# Substitutions in a nanobody against a serine hydrolase

The target was a serine hydrolase from Conchiformibius steedae, possibly a single domain of it.

Target sequence: MPMFDDGATLLLLDDAAQSQEWMRLWARAYPETWYGCVDAADGLARMQEACAKSHGDLAVVAQGGAAAAVVSWWNNADWRTQQRTKAVIVCAPDDYQHCLQTVRFSCRTAWVCRADHAEIWRSDAEAAGARVLIPAPADAPQARGQWHWGMQLLAEMLDYG

Starting nanobody, numbered sequentially rather than by an antibody scheme: EVQLLESGGGLVQPGGSLRLSCAASGRTFGISVMAWFRQAPGKERELVSEINIYGRIKYADSVKGRFTISRDNSKNTLYLQMNSLKPEDTAVYYCNAITILRAILTEYWGQGTLVTVSS

Backbone model:
């Protein structure tokens, strides 16, 4: 199955405090990726460097504490970088963060939440232009495993079928 | 499905060389990302080298310049040439494959082959 055959790059931002096996697996499995475990001190700069080294379209997938880095990056990206970005998927951190109150995504954006935490994010996520998605427990991202539902979501957001 | 069988491990003196082979069975070898991992006693399993379906290669910093990964799709075989071996290279070496087919990621592991680098 072709993914990113048009030269797109998948940026994978993992939480430096709690990295996930599925993100490392995706980084190995997709043909054009950048993977980083990021924290508050270096996330923006590392994303800027990764974008500068890539060509073509971008898709961004982040989880946990990396969410703030994605928002900071979006707010600091020029319009060309924003136009290259075709999808953003964030697996929401467990703890609420105020990061979404100043951002507006102009691309297809999914904020993937646990059911018991979706409502703490919903107002902010929707105001930022993101859709709140609540996968069933069997489809939720887990620290171990492959997160196939997320792979299907990514494919749908990129119109790969 | 993919089954992976490593061979080529053994005892070697420091500075020596070994070539590991991983024979793969199944139809998906050519669309798999292939890798070598290793696990030393008391340590976590770590990536040694990886080659994707387009031939792009990654190495762990600790083995760059000494190890070479390659694959032969016509023989369904992954290789690891290990030169200038050091005692810290002592580990069980595992062949690994990842395949995405119809948005399903499947990971396969071999049983491992022991490499001991000792005087």
């Amino acid at each position: 199955m072709p993914m990113f055959d048009d030269g797109a790059t998948l940026l994978l931002l993992d939480d430096a405090a709690q990295s996930q096996e599925w993100m490392r697996l995706w980084a190995r499995a997709y043909p054009e990726t950048w993977y980083g475990c990021v924290d508050a001190a270096d996330g923006l700069a590392r994303m800027q460097e990764a974008c500068a080294k890539s060509h073509g379209d971008l898709a961004v997938v982040a989880q946990g504490g990396a969410a703030a880095a994605v928002v900071s990056w979006w707010n600091n990206a020029d319009w060309r970088t924003q136009q290259r970005t075709k999808a953003v998927i964030v697996c929401a951190p467990d703890d609420y963060q105020h990061c979404l109150q100043t951002v507006r995504f102009s691309c297809r954006t999914a904020w993937v939440c646990r059911a018991d935490h979706a409502e703490i994010w919903r107002s902010d996520a929707e105001a930022a232009g993101a859709r709140v998605l609540i996968p069933a427990p069997a489809d939720a991202p887990q620290a171990r495993g492959q997160w196939h539902w997320g792979m299907q979501l990514l494919a749908e957001m990129l119109d790969y079928g | 499905e993919v089954q992976l069988l490593e061979s080529g491990g053994g005892l070697v003196q420091p500075g020596g060389s070994l070539r590991l082979s991983c024979a793969a069975s199944g139809r998906t070898f050519g669309i798999s990302v292939m890798a070598w991992f290793r696990q030393a006693p008391g340590k976590e399993r770590e990536l040694v080298s990886e080659i994707n379906i387009y031939g792009r290669i990654k190495y762990a910093d600790s083995v760059k310049g000494r190890f070479t990964i390659s694959r032969d799709n016509s023989k369904n075989t992954l290789y690891l040439q290990m030169n200038s071996l050091k005692p810290e290279d002592t580990a069980v070496y595992y062949c690994n494959a990842i395949t995405i087919l119809r948005a399903i990621l499947t990971e396969y592991w071999g049983q491992g082959t022991l490499v001991t680098v000792s005087s």

All structures and outcomes here came from computational prediction, and none was measured in an experiment.

Step 1. V33I, in the nanobody's CDR1, was predicted to be damaging. The valine had only grazed the target's R28 and A29, and with isoleucine the nanobody could no longer be placed reliably on the target. There may have been too little room for an extra carbon, and the starting design remained the current lead.

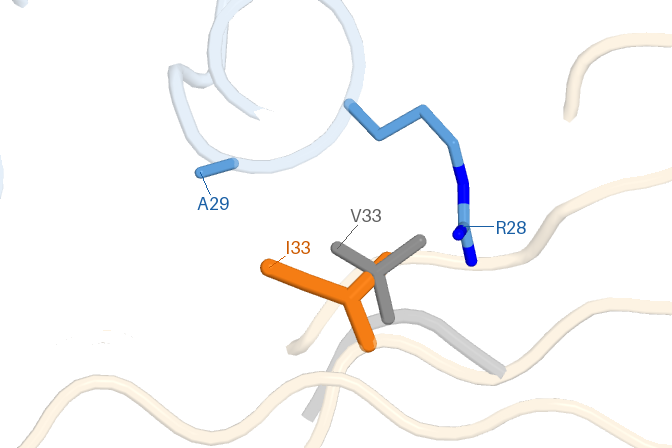
V33I beside target R28 and A29, with the old side chain in gray, the new one in orange and target residues in blue. In every panel, a dashed line is a polar contact in that particular model; the discussion ignores those that don't recur across predictions.

Step 2. E107H, in CDR3, was predicted to be deleterious. The glutamate had formed a salt bridge with target R28, although it also lay near the like-charged target E21. Histidine, which is mostly uncharged, left the binding geometry uncertain. The salt bridge was probably worth more than any relief from repulsion, and E107 stayed.

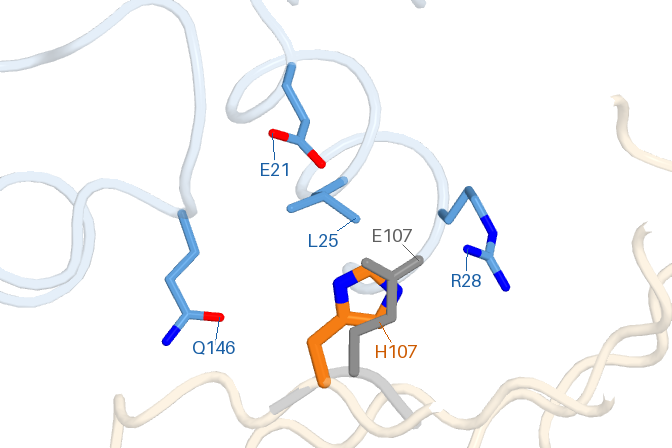
E107H with target E21, L25, R28 and Q146.

Step 3. In CDR2, R56K was predicted to be tolerated. The arginine had paired with the target's E32, whereas lysine kept the positive charge but made only faint contact. That salt bridge therefore seemed to contribute little. With nothing gained, the current lead kept its arginine.

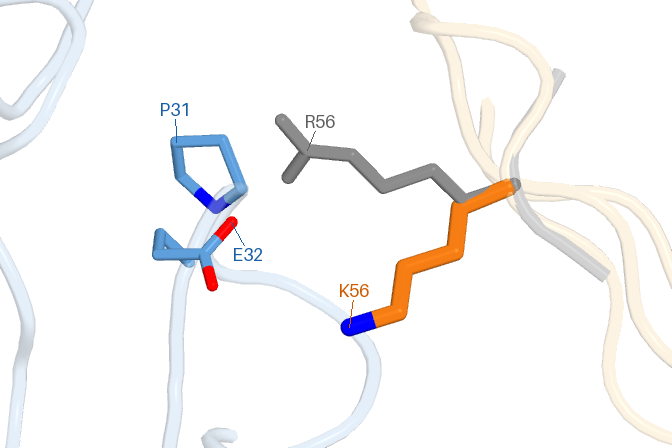
R56K near target P31 and E32.

Step 4. The CDR3 substitution A103L was predicted to be advantageous and gave a new current lead. Alanine had scarcely reached the target's H148, M151 and Q152. Leucine rested against target M3, Q152 and A155, and nearby the nanobody's L105 gained a backbone hydrogen bond to target Q146. The longer nonpolar side chain probably covered surface that a methyl group had left exposed.

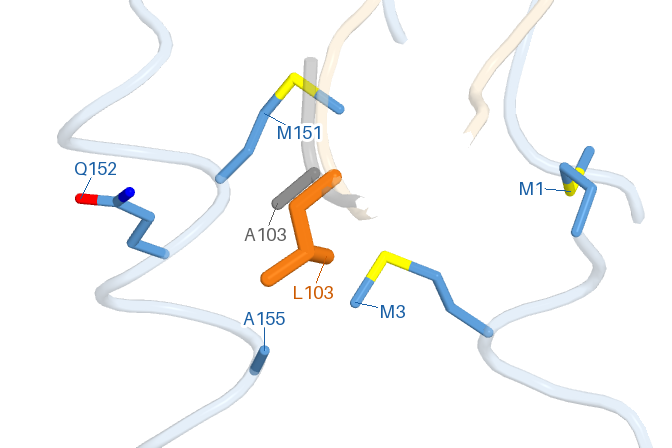
A103L among target M1, M3, M151, Q152 and A155.

Step 5. N52G, in CDR2, was predicted to be severely damaging and was discarded. The asparagine had merely brushed target P31, yet the glycine variant yielded no dependable model of the complex. So light a contact did not explain the loss. One possibility was that glycine, with its greater backbone freedom, loosened the loop.

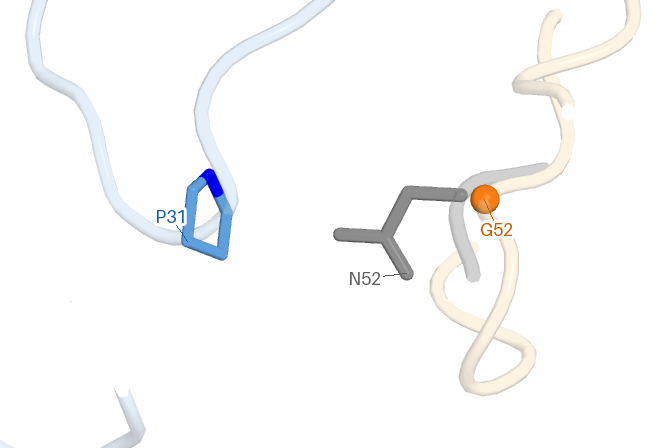
N52G next to target P31.

Step 6. V33P, back in CDR1, was predicted to be deleterious. Proline skimmed the target's R28 and A29 just as valine had, so the contacts offered no explanation. Its ring restricts the backbone and removes an amide hydrogen, which may have strained the base of the loop. Valine was retained, having fared better than both isoleucine and proline.

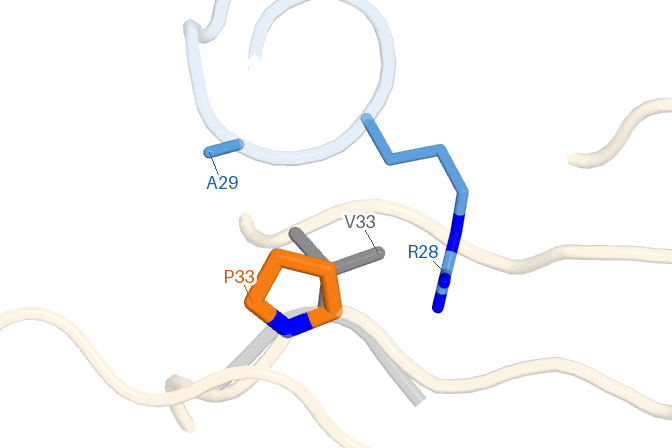
V33P beside target R28 and A29.

Step 7. G55D, in CDR2, was predicted to be beneficial and joined A103L in the current lead. Neither residue made lasting contact with the target, but the interface changed elsewhere. The nanobody's S32 gained a hydrogen bond to the backbone of target A29, and its L103 settled against target Y30 and formed a backbone hydrogen bond to it. Meanwhile, nanobody E50 lost its close packing with target R28, and nanobody I100 drew away from target A29 and M151. The benefit was presumably indirect, perhaps arising from the shape of CDR2.

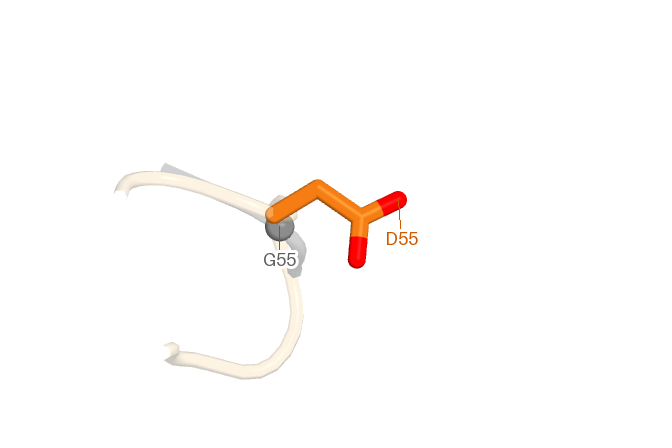
G55D, with no target residue close enough to be drawn.

Step 8. E50Q, also in CDR2, was predicted to be strongly deleterious and was dropped. Glutamine still lay against target R28 and hydrogen-bonded to it, but the glutamate's salt bridge was gone. The nanobody shifted, and its S32 and L103 lost the hydrogen bonds gained in step 7, with the L103 backbone bonding to target H148 instead. Because the two side chains are nearly the same size, the result pointed to a need for negative charge here.

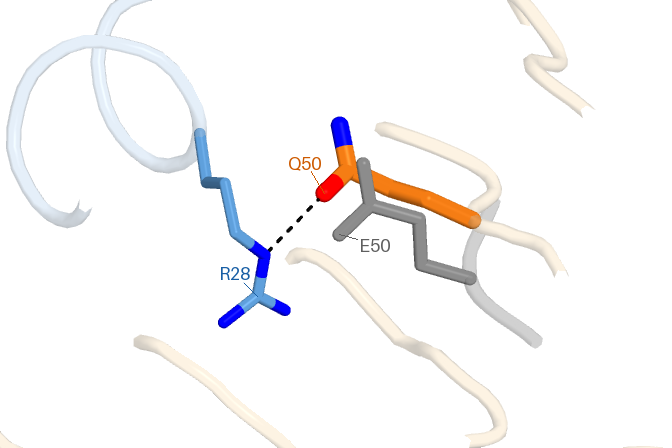
E50Q with target R28.

Step 9. In CDR3, L103V was predicted to be damaging. In the current lead, leucine nestled among the target's M3, Y30, L154, A155 and Y160, with its backbone bonded to Y30. Valine sat instead against target H148, M151 and Q152 and bonded through its backbone to H148, while the neighboring nanobody I104 lost its contacts with M151 and Q152. The shorter side chain apparently could not hold the loop in the largely hydrophobic patch, so leucine stayed.

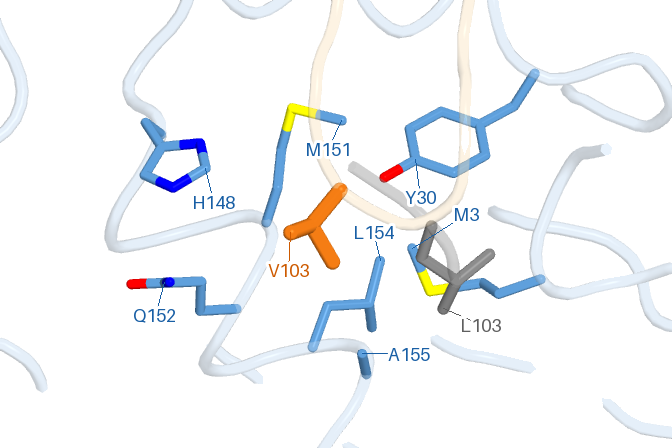
L103V with target M3, Y30, H148, M151, Q152, L154 and A155.

Step 10. L103I was predicted to be neutral. Isoleucine reached the same target residues as leucine and preserved the backbone hydrogen bond to Y30, suggesting that equal nonpolar bulk sufficed in this setting. Elsewhere, nanobody I100 traded target M3 for A29, and nanobody R56 lost its salt bridge to target E32. The current lead was unchanged.

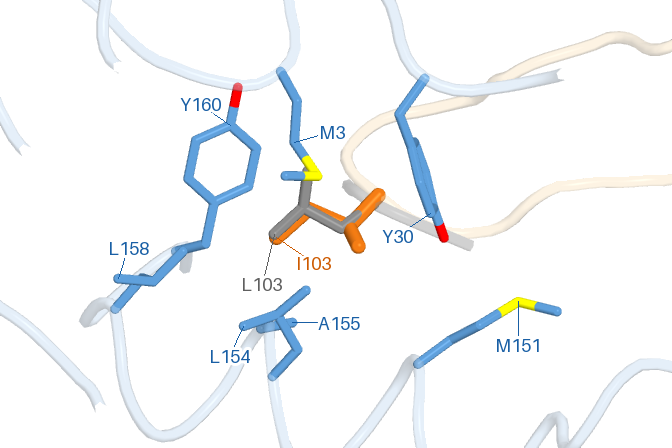
L103I among target M3, Y30, M151, L154, A155, L158 and Y160.

Step 11. I100L, in CDR3, was predicted to be advantageous and was carried forward with A103L and G55D. Isoleucine had touched target M3 and Y30, whereas leucine leaned on Y30 alone. The nanobody's L105 also gave up contact with target Y30 and gained it with Q146. These exchanges did not clearly explain the gain, though moving the side chain's branch away from the backbone may have let the loop sit more comfortably.

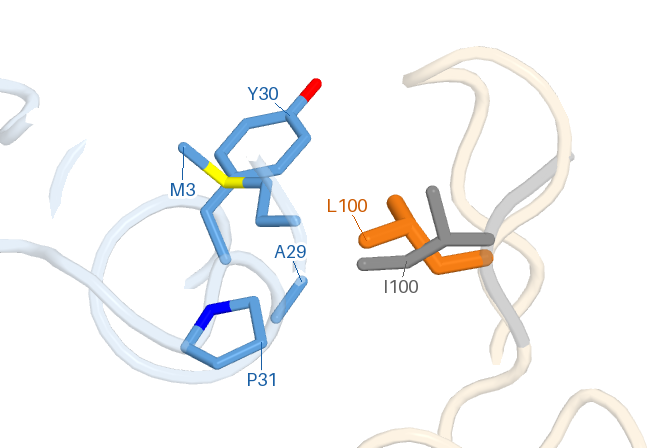
I100L near target M3, A29, Y30 and P31.

Step 12. The CDR2 substitution N52I was predicted to be deleterious and was not kept. Neither side chain engaged the target consistently, but other nanobody residues suffered: S32 lost its hydrogen bond to target A29, Y54 its contact with target P31, and L105 its contact with target Q146. Together with the glycine result, this suggested that asparagine helped to organize the binding surface.

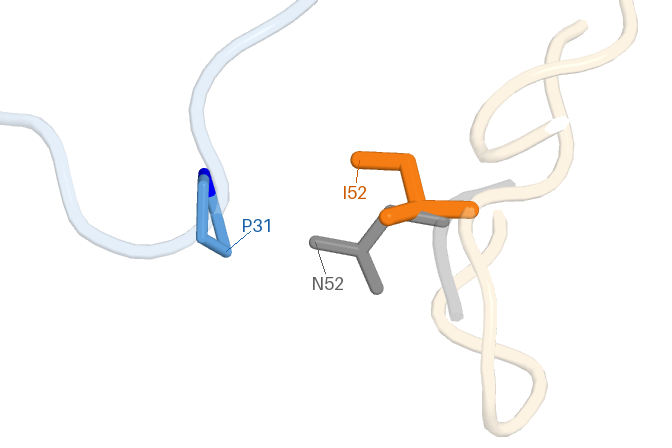
N52I next to target P31.

Step 13. L103I, now made with leucine at position 100, was predicted to be damaging and was set aside. Isoleucine retained the contacts of L103 and added target M151. The salt bridge from nanobody R56 to target E32 disappeared, but that had also happened in step 10, so the contacts left the difference unexplained. Only position 100 distinguished the two backgrounds, which implied that the fit at one CDR3 position depended on the other.

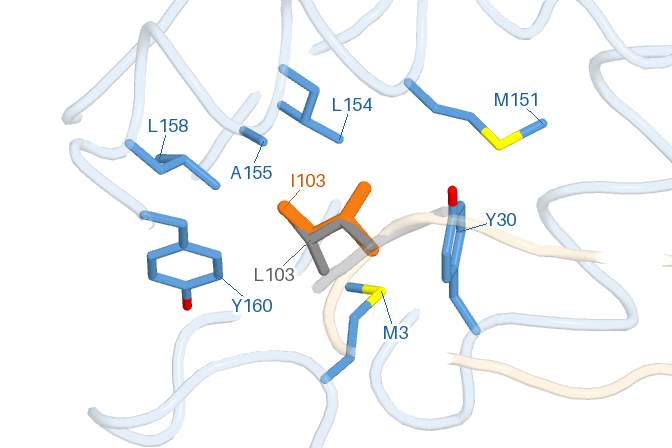
L103I with target M3, Y30, M151, L154, A155, L158 and Y160 around it.

Step 14. L103A, a return to the starting residue, was predicted to be highly deleterious. Alanine gave up the whole patch of target M3, Y30, L154, A155 and Y160, and its backbone hydrogen bond moved from target Y30 to H148. As with valine, nanobody I104 came away from target M151 and Q152. Leucine, which was kept, appeared both to bury surface and to position its neighbor.

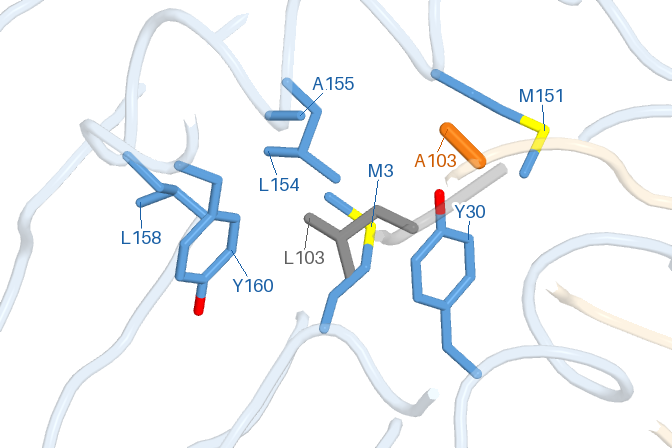
L103A among target M3, Y30, M151, L154, A155, L158 and Y160.

Step 15. In CDR2, I53P was predicted to be severely damaging and was rejected. Isoleucine had lain against the target's M1 and P31, while proline made no persistent contact, and nanobody S32 lost its hydrogen bond to target A29. Both the missing nonpolar contact and a constrained backbone could have contributed.

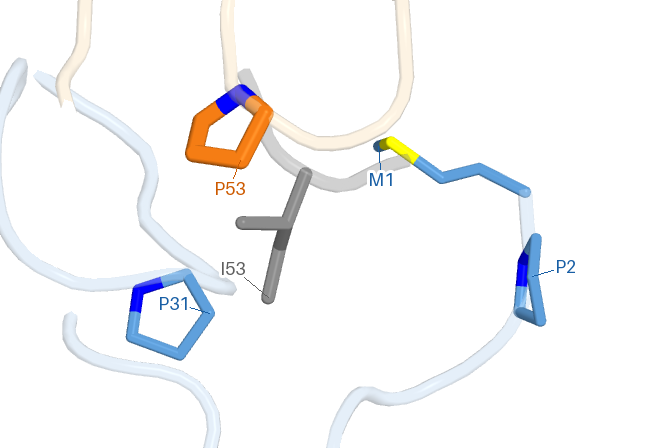
I53P near target M1, P2 and P31.

Step 16. L103S, in CDR3, was predicted to be deleterious, leaving the current lead in place. The small polar serine touched target M151 rather than the patch that leucine had filled. Its backbone bonded to target H148, and nanobody I104 again lost target M151 and Q152. Valine, alanine and serine thus produced a similar rearrangement, probably because all were too short, although alanine cost the most.

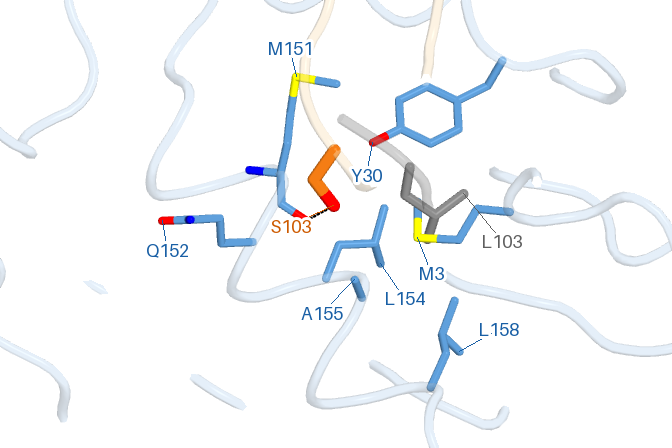
L103S with target M3, Y30, M151, Q152, L154, A155 and L158.

The best design overall combined G55D, I100L and A103L. Its interface was modelled with confidence, and together the substitutions were predicted to be highly advantageous over the start.

Final sequence: EVQLLESGGGLVQPGGSLRLSCAASGRTFGISVMAWFRQAPGKERELVSEINIYDRIKYADSVKGRFTISRDNSKNTLYLQMNSLKPEDTAVYYCNAITLLRLILTEYWGQGTLVTVSS

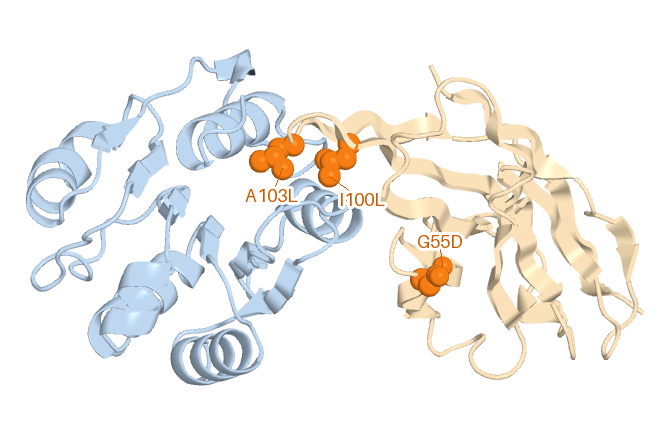
The whole final complex, with the target in pale blue, the nanobody in pale orange and the side chains that differ from the start as orange spheres.

The predictions favored a binder that surrounded the target's R28. Glutamates at nanobody positions 50 and 107 formed salt bridges with it, and replacing either was costly. Nanobody N96 added a hydrogen bond and F37 and I98 supplied packing, though these were never varied. The salt bridge from nanobody R56 to target E32 seemed less important.

They also favored sizeable aliphatic side chains in CDR3. Leucine at 103 filled the patch formed by target M3, Y30, L154, A155 and Y160, leucine at 100 met target Y30, and I104 and L105 covered the surface around target M151. In CDR2, the preferred arrangement had I53 and Y54 against target P31, with asparagine at 52 and aspartate at 55 apparently helping indirectly.

The changes to avoid, by these predictions, were removing the negative charges beside target R28, shortening nanobody residue 103 or making it isoleucine alongside L100, putting proline at 33 or 53, enlarging V33 to isoleucine, and exchanging N52 for glycine or isoleucine.